The starting design was a 126-residue nanobody against the pilus assembly protein PilZ from Gammaproteobacteria. Structures and outcomes described here all come from calculation, not from experiment.

Target sequence: MLTKSDNRNYFRMMVNASVKLMINHPEVGRELDGICRDLSASGMSVDVDEPLEMGTLINVRLESANASVPPLDATAKVMRCSQEQEDCYQLGLAFIEMN

Starting nanobody, numbered sequentially along the chain: QVQLVESGGGLVQPGGSLRLSCAASGSTSNLLASGWYRQAPGKQRELVAHILVIGLADYADSVKGRFTISRDNAKNTVYLQMNSLKPEDTAVYYCNEVYLPGDDIDDDDPDDYESWGQGTQVTVSS

In silico complex, binder last:
Amino acid sequence: MLTKSDNRNYFRMMVNASVKLMINHPEVGRELDGICRDLSASGMSVDVDEPLEMGTLINVRLESANASVPPLDATAKVMRCSQEQEDCYQLGLAFIEMN
Amino acid sequence: QVQLVESGGGLVQPGGSLRLSCAASGSTSNLLASGWYRQAPGKQRELVAHILVIGLADYADSVKGRFTISRDNAKNTVYLQMNSLKPEDTAVYYCNEVYLPGDDIDDDDPDDYESWGQGTQVTVSS
């Protein structure tokens, strides 16, 4: 999705692929599986089956389909968590840095 | 800062093919995606194709099946193979790269989050 500020183009892409989330803080080592729906330079939207608190720090890993290509591996913060339906939550993640 | 240089544009007849190249200099390890956009006279710039660093690509509906984006990581070059060209493909084509934040990127400088090439003209005419 392109932004609404003047006519500059901002990258956004629908991905619809599995993503691994690893809680970094406050509880280190807890993992979640999710589906990355879309991705932009500033963050990603991820569907999960349980909520996360706003401000939670997580490592996200999006695997490539080709073994010779490295995965996308980044640190992000939960900026939004909304319940879409029973056992279905949409997270809005903001990227902090690429790992 | 990354600089992008496009090449491969030109004049071609309908049904012809062209291959655009975009060579990056000074690339960072924080690359998220590469893409091609185009702008025809009097129109807004529009997405043609983009490809994530992990290899996933997406295309505008108007070019699906005719255009292919690819990236050669060893050469720091992204390509757009354009087949079955039509007059409505006439435009200036721009290369774009998008970066995530990292230790080496200045958060206050917008040029650290994306780069654009100068554009290359593609004209499809009899």
């Amino acid at each position: 999705m392109l932004t609404k500020s003047d006519n500059r183009n901002y990258f956004r892409m629908m991905v619809n692929a599995s993503v691994k989330l690893m809680i970094n803080h406050p509880e280190v080592g807890r993992e979640l599986d999710g589906i990355c729906r879309d991705l932009s330079a500033s963050g990603m939207s991820v569907d999960v089956d349980e909520p996360l608190e706003m401000g939670t720090l997580i490592n996200v890993r999006l695997e490539s389909a080709n073994a010779s290509v490295p995965p996308l591996d980044a640190t992000a913060k939960v900026m939004r968590c909304s319940q879409e339906q029973e056992d279905c939550y949409q997270l809005g993640l903001a990227f902090i840095e690429m790992n | 800062q990354v600089q992008l240089v496009e090449s491969g544009g030109g004049l071609v007849q309908p049904g012809g093919s062209l291959r655009l190249s975009c060579a990056a200099s000074g690339s960072t390890s924080n690359l998220l995606a590469s893409g091609w956009y185009r702008q025809a006279p009097g129109k807004q710039r529009e997405l043609v194709a983009h490809i994530l660093v992990i290899g996933l690509a997406d295309y505008a509906d108007s070019v699906k099946g005719r255009f292919t984006i690819s990236r050669d990581n060893a050469k720091n070059t992204v390509y757009l193979q354009m087949n079955s060209l039509k007059p409505e493909d006439t435009a200036v084509y721009y290369c774009n790269e998008v970066y995530l934040p990292g230790d080496d990127i200045d958060d206050d400088d917008p040029d650290d989050y994306e780069s654009w090439g100068q554009g290359t003209q593609v004209t499809v005419s009899s």

The interface was mostly hydrophobic. Nanobody L32 and A33 in CDR1, H50 and L52 in CDR2, and V98 in CDR3 gathered around target F11. CDR2 also covered target M13 and reached L72, while CDR3 lay along target F95 to M98.

The first design combined L52M/I54V/L100F. In CDR2, L52 had touched target F11 and M13, and I54 target L62, S64, P71 and L72; in CDR3, L100 had met target F95 and M98. The result was a large predicted loss, with no reliable binding position. Retaining hydrophobicity was apparently not enough when these side chains changed shape together.

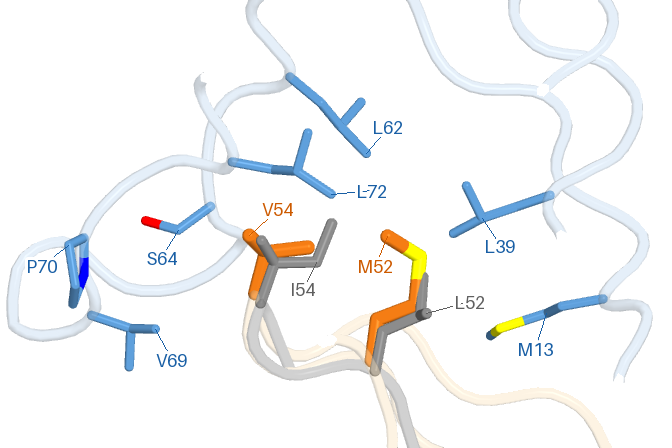
I54V and L52M near target M13, L62 and L72, with old side chains gray, new ones orange and target residues blue. The close-ups each come from a single predicted structure, whose polar contacts are dashed; the text follows the consensus of the predictions, so the two can differ.

A57W/V98M/L100W replaced A57, which grazed target M13, V98, which rested against target F11 and A41, and again L100. These mutations were expected to reduce affinity sharply. The nanobody could not be placed with confidence, perhaps because the added bulk crowded the interface.

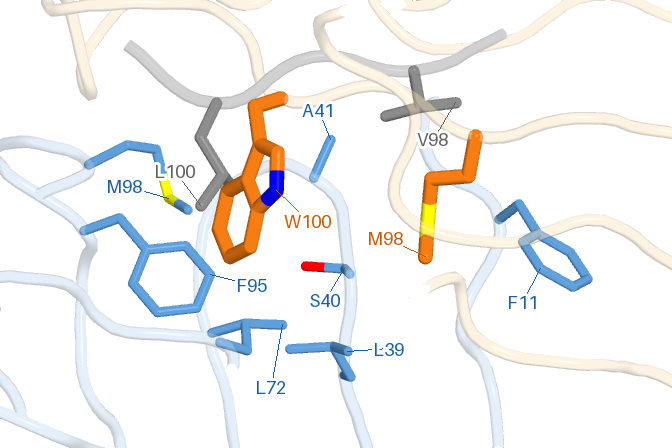
L100W and V98M near target F11, A41 and F95.

In L52K/D58S/D103N, the outgoing L52 and D58 both contacted target M13, and D103 sat near the like-charged target E97. The predicted loss was large, leaving no dependable pose. Putting lysine against a hydrophobic surface may have outweighed any relief of charge repulsion.

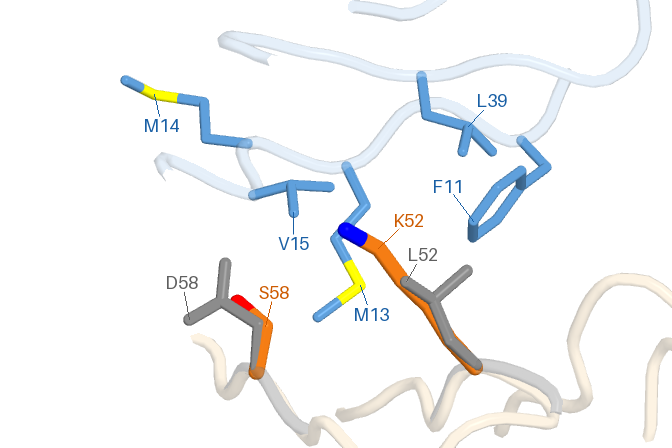
L52K and D58S overlaid on the earlier pose, near target F11 and M13.

P101R removed a CDR3 proline that touched target I96 and formed a backbone hydrogen bond with target M98. Predicted affinity was essentially unchanged. The arginine lay against target A41 and S42, bonding backbone to backbone with A41, in what looked like an even trade. The starting sequence remained the working design.

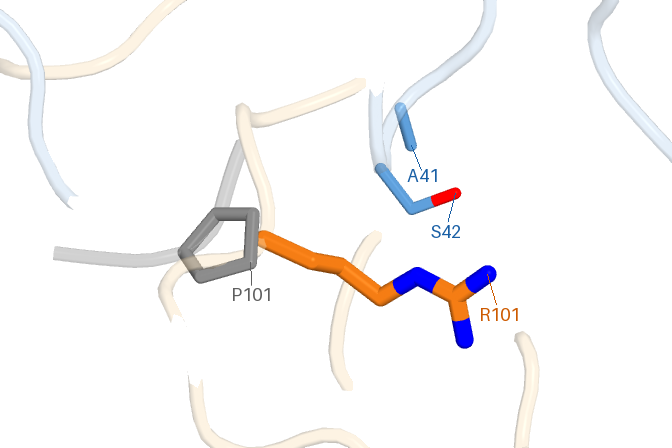
P101R beside target A41 and S42, with the old binder overlaid on the new pose.

I54N/D58N/P101R joined that mutation to replacements of I54, near target L62 and L72, and D58, on target M13. This brought a predicted gain and became the working design. In a shifted pose, N54 hydrogen-bonded to the backbone of target E63 and, through its own backbone, to A65, while still touching P71 and L72. N58 bonded to the backbone of target M14. Since P101R alone had been neutral, the asparagines probably mattered, their amides being well suited to exposed backbone.

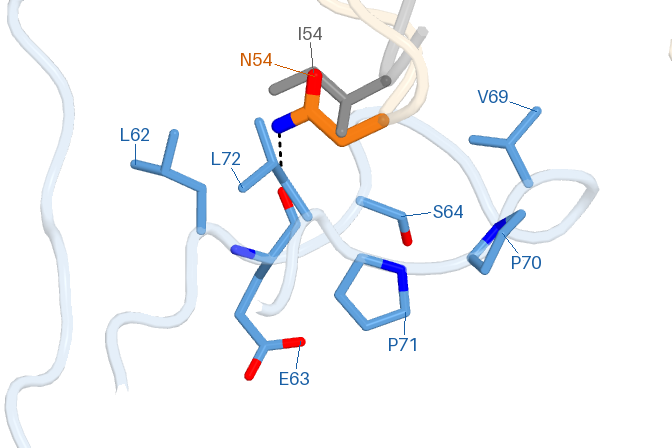
I54N beside target E63, S64, P71 and L72.

D111N neutralized a CDR3 residue with no persistent target contact. It was expected neither to help nor to hurt, and was not kept. The asparagine found no lasting partner either.

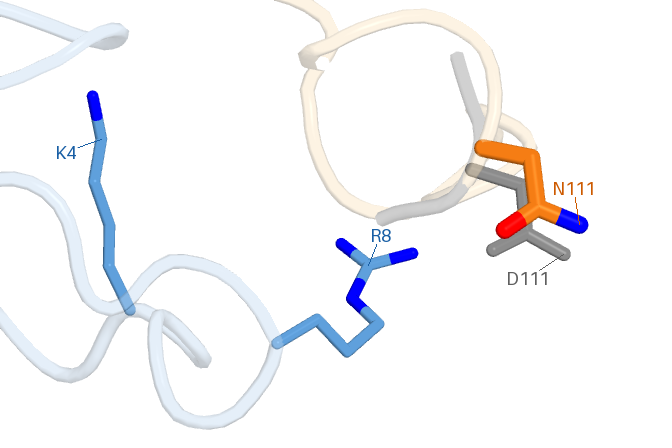
D111N with target K4 and R8.

N54F/L100P/G102S altered the hydrogen-bonding N54, L100 on target F95, E97 and M98, and G102, which brushed target F95 and I96. A large predicted loss followed, and no convincing pose emerged. Phenylalanine lacks the bonding amide, and proline may have distorted CDR3.

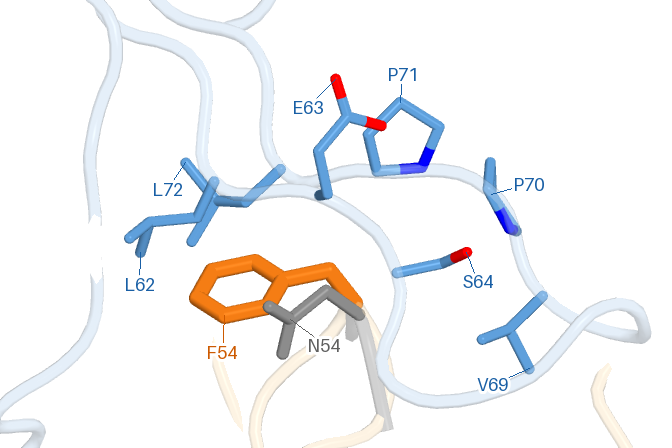
N54F overlaid on the earlier pose, near target E63 and P71.

Next came L32P/G102D/P110Y. L32 had contacted target F11, L39 and L72, G102 lay at the edge of target I96, and P110 touched target K4. The combination was expected to hurt badly and gave no trustworthy placement. Losing the central leucine was one plausible cause.

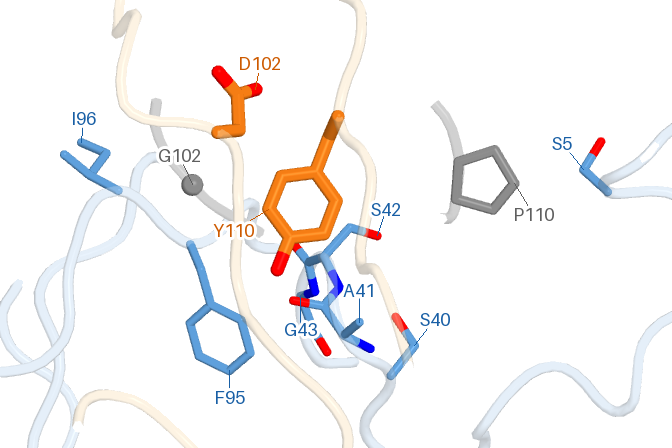
P110Y and G102D overlaid on the earlier pose, with target S5, S42 and I96.

G55M/L56I/D111E changed G55, loosely near target A65 and V69, L56, on target M13 and V15, and the unengaged D111. The prediction hardly moved, and the working design stayed. M55 reached target V69, but I56 made only faint contacts. As the pose shifted, nanobody A33 moved from target F11 to M13 and framework Y37 met F11, so gains and losses may have cancelled.

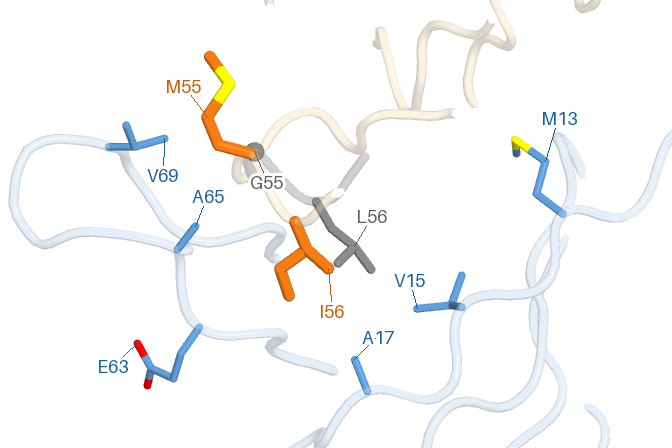
L56I and G55M near target M13, V15 and V69.

L32Q/L56T/D111N replaced the leucines that faced target F11, L39 and L72 and target M13 and V15, along with D111. Affinity was expected to fall steeply, and the complex could not be modelled reliably. With D111N neutral alone, polar groups on those hydrophobic patches were the likelier cause.

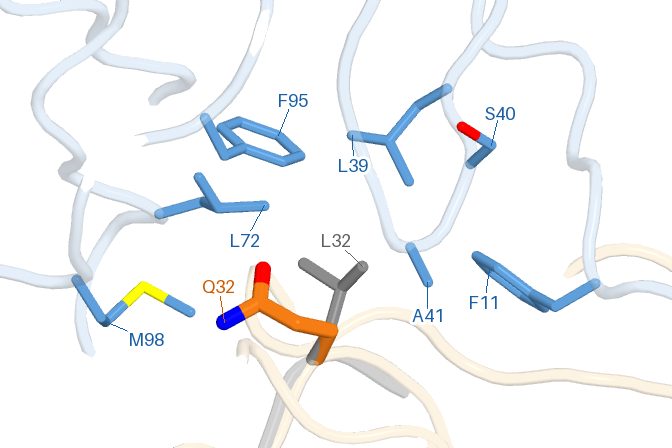
L32Q overlaid on the earlier pose, near target F11, L39 and L72.

A33L enlarged the CDR1 alanine that lay against target F11. This was a predicted loss. The leucine contacted target M13 instead, while nanobody L56 lost M13 and R101 lost target S42, suggesting that the larger side chain displaced other parts of the interface.

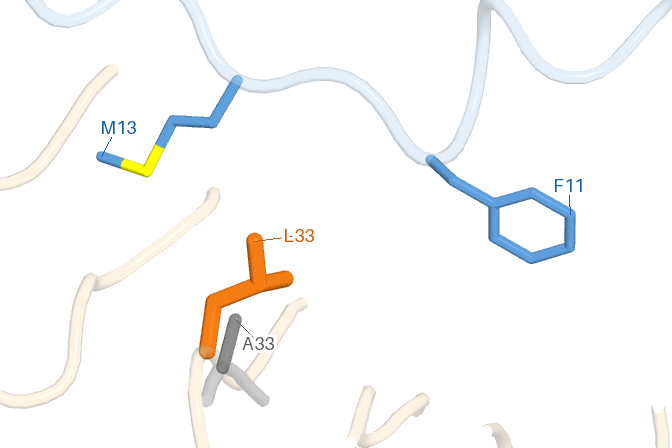
A33L beside target F11 and M13.

L31Y changed a CDR1 residue that only skimmed target M98. It was expected to enhance affinity and entered the working design. The tyrosine was just as peripheral, and nanobody N54 and L56 actually lost hydrophobic contacts, so the contacts did not explain the gain.

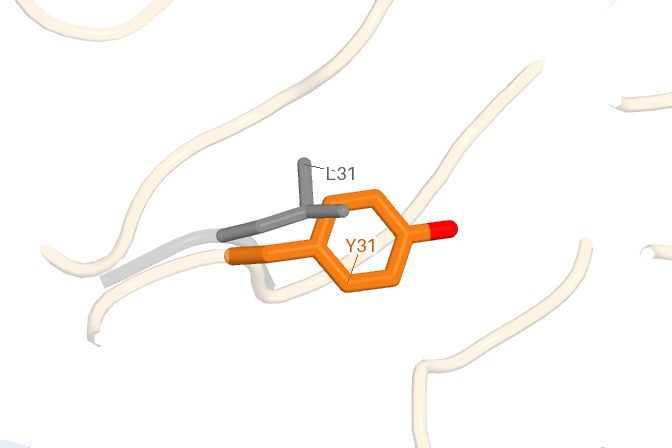
L31Y, with no target residue close enough to be drawn.

L56M/R101G/D103V replaced L56, now only loosely near target M13 and V15, R101 on target A41 and S42, and D103 on target I96. The set was expected to hurt. M56 settled against target V15 and A17, but G101 kept only its backbone bond and V103 made little contact. The weakened CDR3 packing probably outweighed what CDR2 gained.

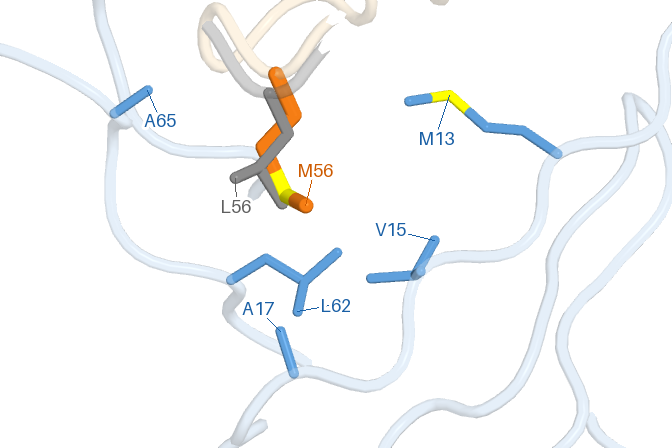
L56M near target V15 and A17.

S29V/N54L/L56I altered S29, which grazed target M98, N54, bonded to target E63 and A65, and the lightly engaged L56. The outcome was a large predicted loss with no credible pose. Removal of the N54 amide was again a suspect, though not isolated.

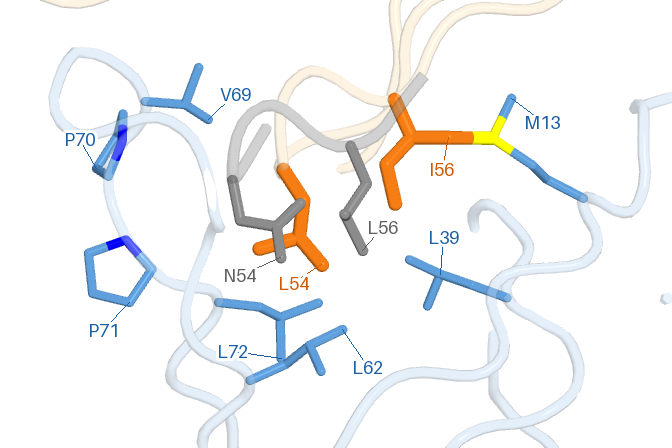
N54L and L56I near target M13, L62 and P71.

Y31L/R101G/D109Y restored leucine near target M98, removed the arginine on target A41 and S42, and replaced an aspartate salt-bridged to target K4. It was expected to reduce affinity greatly. G101 lost the backbone bond this time, and Y109 scarcely reached K4. Both losses may have added to the cost of undoing L31Y.

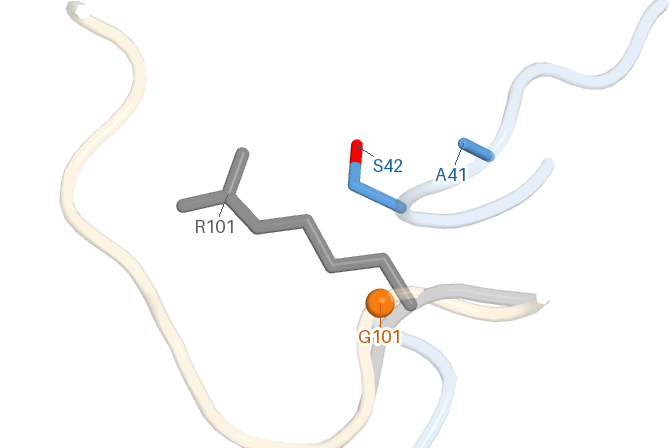
R101G beside target A41 and S42.

V53S replaced a CDR2 valine resting on target L72. It made no appreciable predicted difference and was set aside. The serine only brushed target V69, P70 and L72, implying that the valine's contact contributed little.

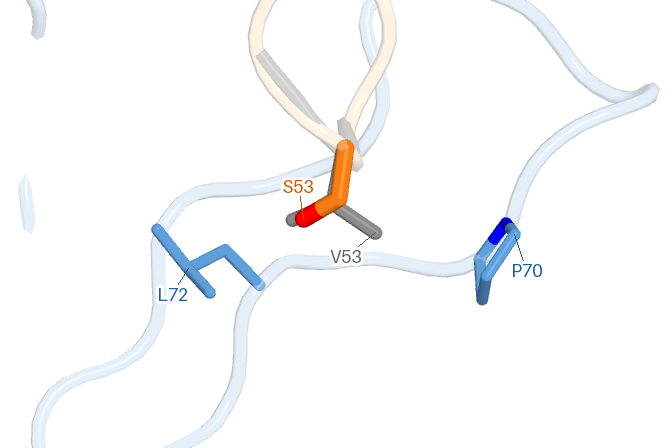
V53S near target P70 and L72.

V53S/I105P/D112K paired that mutation with changes to two CDR3 residues lacking steady target contacts. The combination was expected to help and became the working design. Neither P105 nor K112 engaged the target, but nanobody L32 gained target M98, A33 moved to M13, and Y37 met F11 as H50 left it. A similar rearrangement had been neutral earlier, so the cause was unclear; an indirect effect on CDR3 shape or charge was possible.

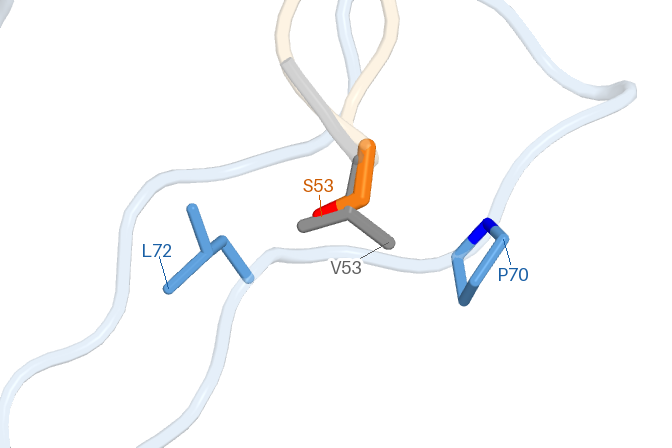
V53S, within the combined design, near target P70 and L72.

S53Q/G55I/E114Y changed S53 and G55, both marginally near target V69, and E114, which touched target Y10 and F11 and bonded to the F11 backbone. The result was a predicted loss. Q53 and I55 both reached target L72, and Y114 added hydrogen bonds to target N9 and the Y10 backbone. However, the pose shifted, pulling nanobody L32 off L72, A33 off M13 and Y37 off F11. The new contacts apparently did not repay that disruption.

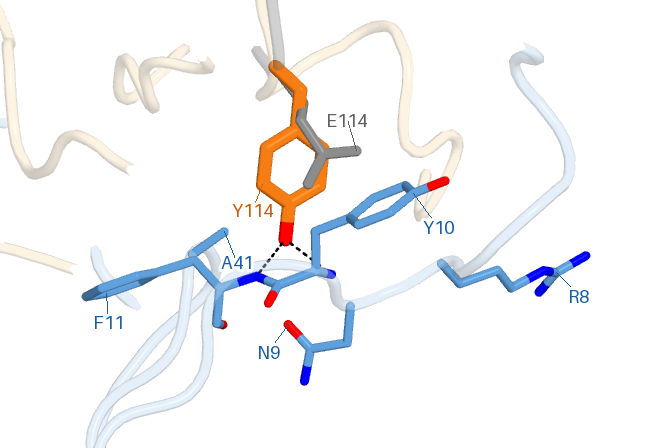
E114Y near target N9, Y10 and F11, with the old binder overlaid on the new pose.

The best design overall therefore carried L31Y/V53S/I54N/D58N/P101R/I105P/D112K, with a confidently modelled interface and a large predicted gain over the start.

Final sequence: QVQLVESGGGLVQPGGSLRLSCAASGSTSNYLASGWYRQAPGKQRELVAHILSNGLANYADSVKGRFTISRDNAKNTVYLQMNSLKPEDTAVYYCNEVYLRGDDPDDDDPDKYESWGQGTQVTVSS

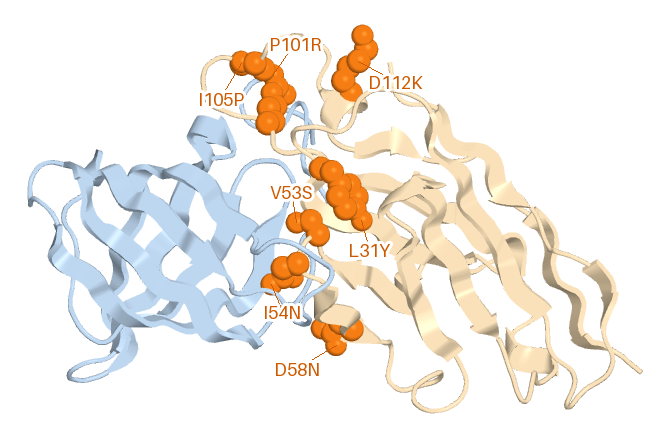
The final complex, with the target pale blue, the nanobody pale orange and side chains that differ from the start as orange spheres.

For this target, the predictions favor a hydrophobic center bordered by hydrogen bonds to target backbone. In the center, the nanobody used leucine at 32 against target A41, L72 and M98, at 52 against V15 and L39, and at 100 against F95 and M98. Small A33 and V98 met target M13, while framework Y37 and W116 covered target F11.

At the border, the predictions favor asparagine at 54 and 58, facing the backbone of target E63, A65 and M14. Nanobody R101, D103 and E114 bonded to the backbone of target A41, I96 and F11, respectively, and D111 formed a salt bridge with target R8. Tyrosine at 31 and the P105/K112 pair were also favored, without a direct contact to explain why.

The predictions argue against enlarging A33. More tentatively, since these mutations came in groups, they disfavor polar residues or proline at the central leucines, aromatics at 100, removal of the N54 amide and glycine at 101. Extra contacts did not guarantee a predicted gain when they came at the expense of existing ones.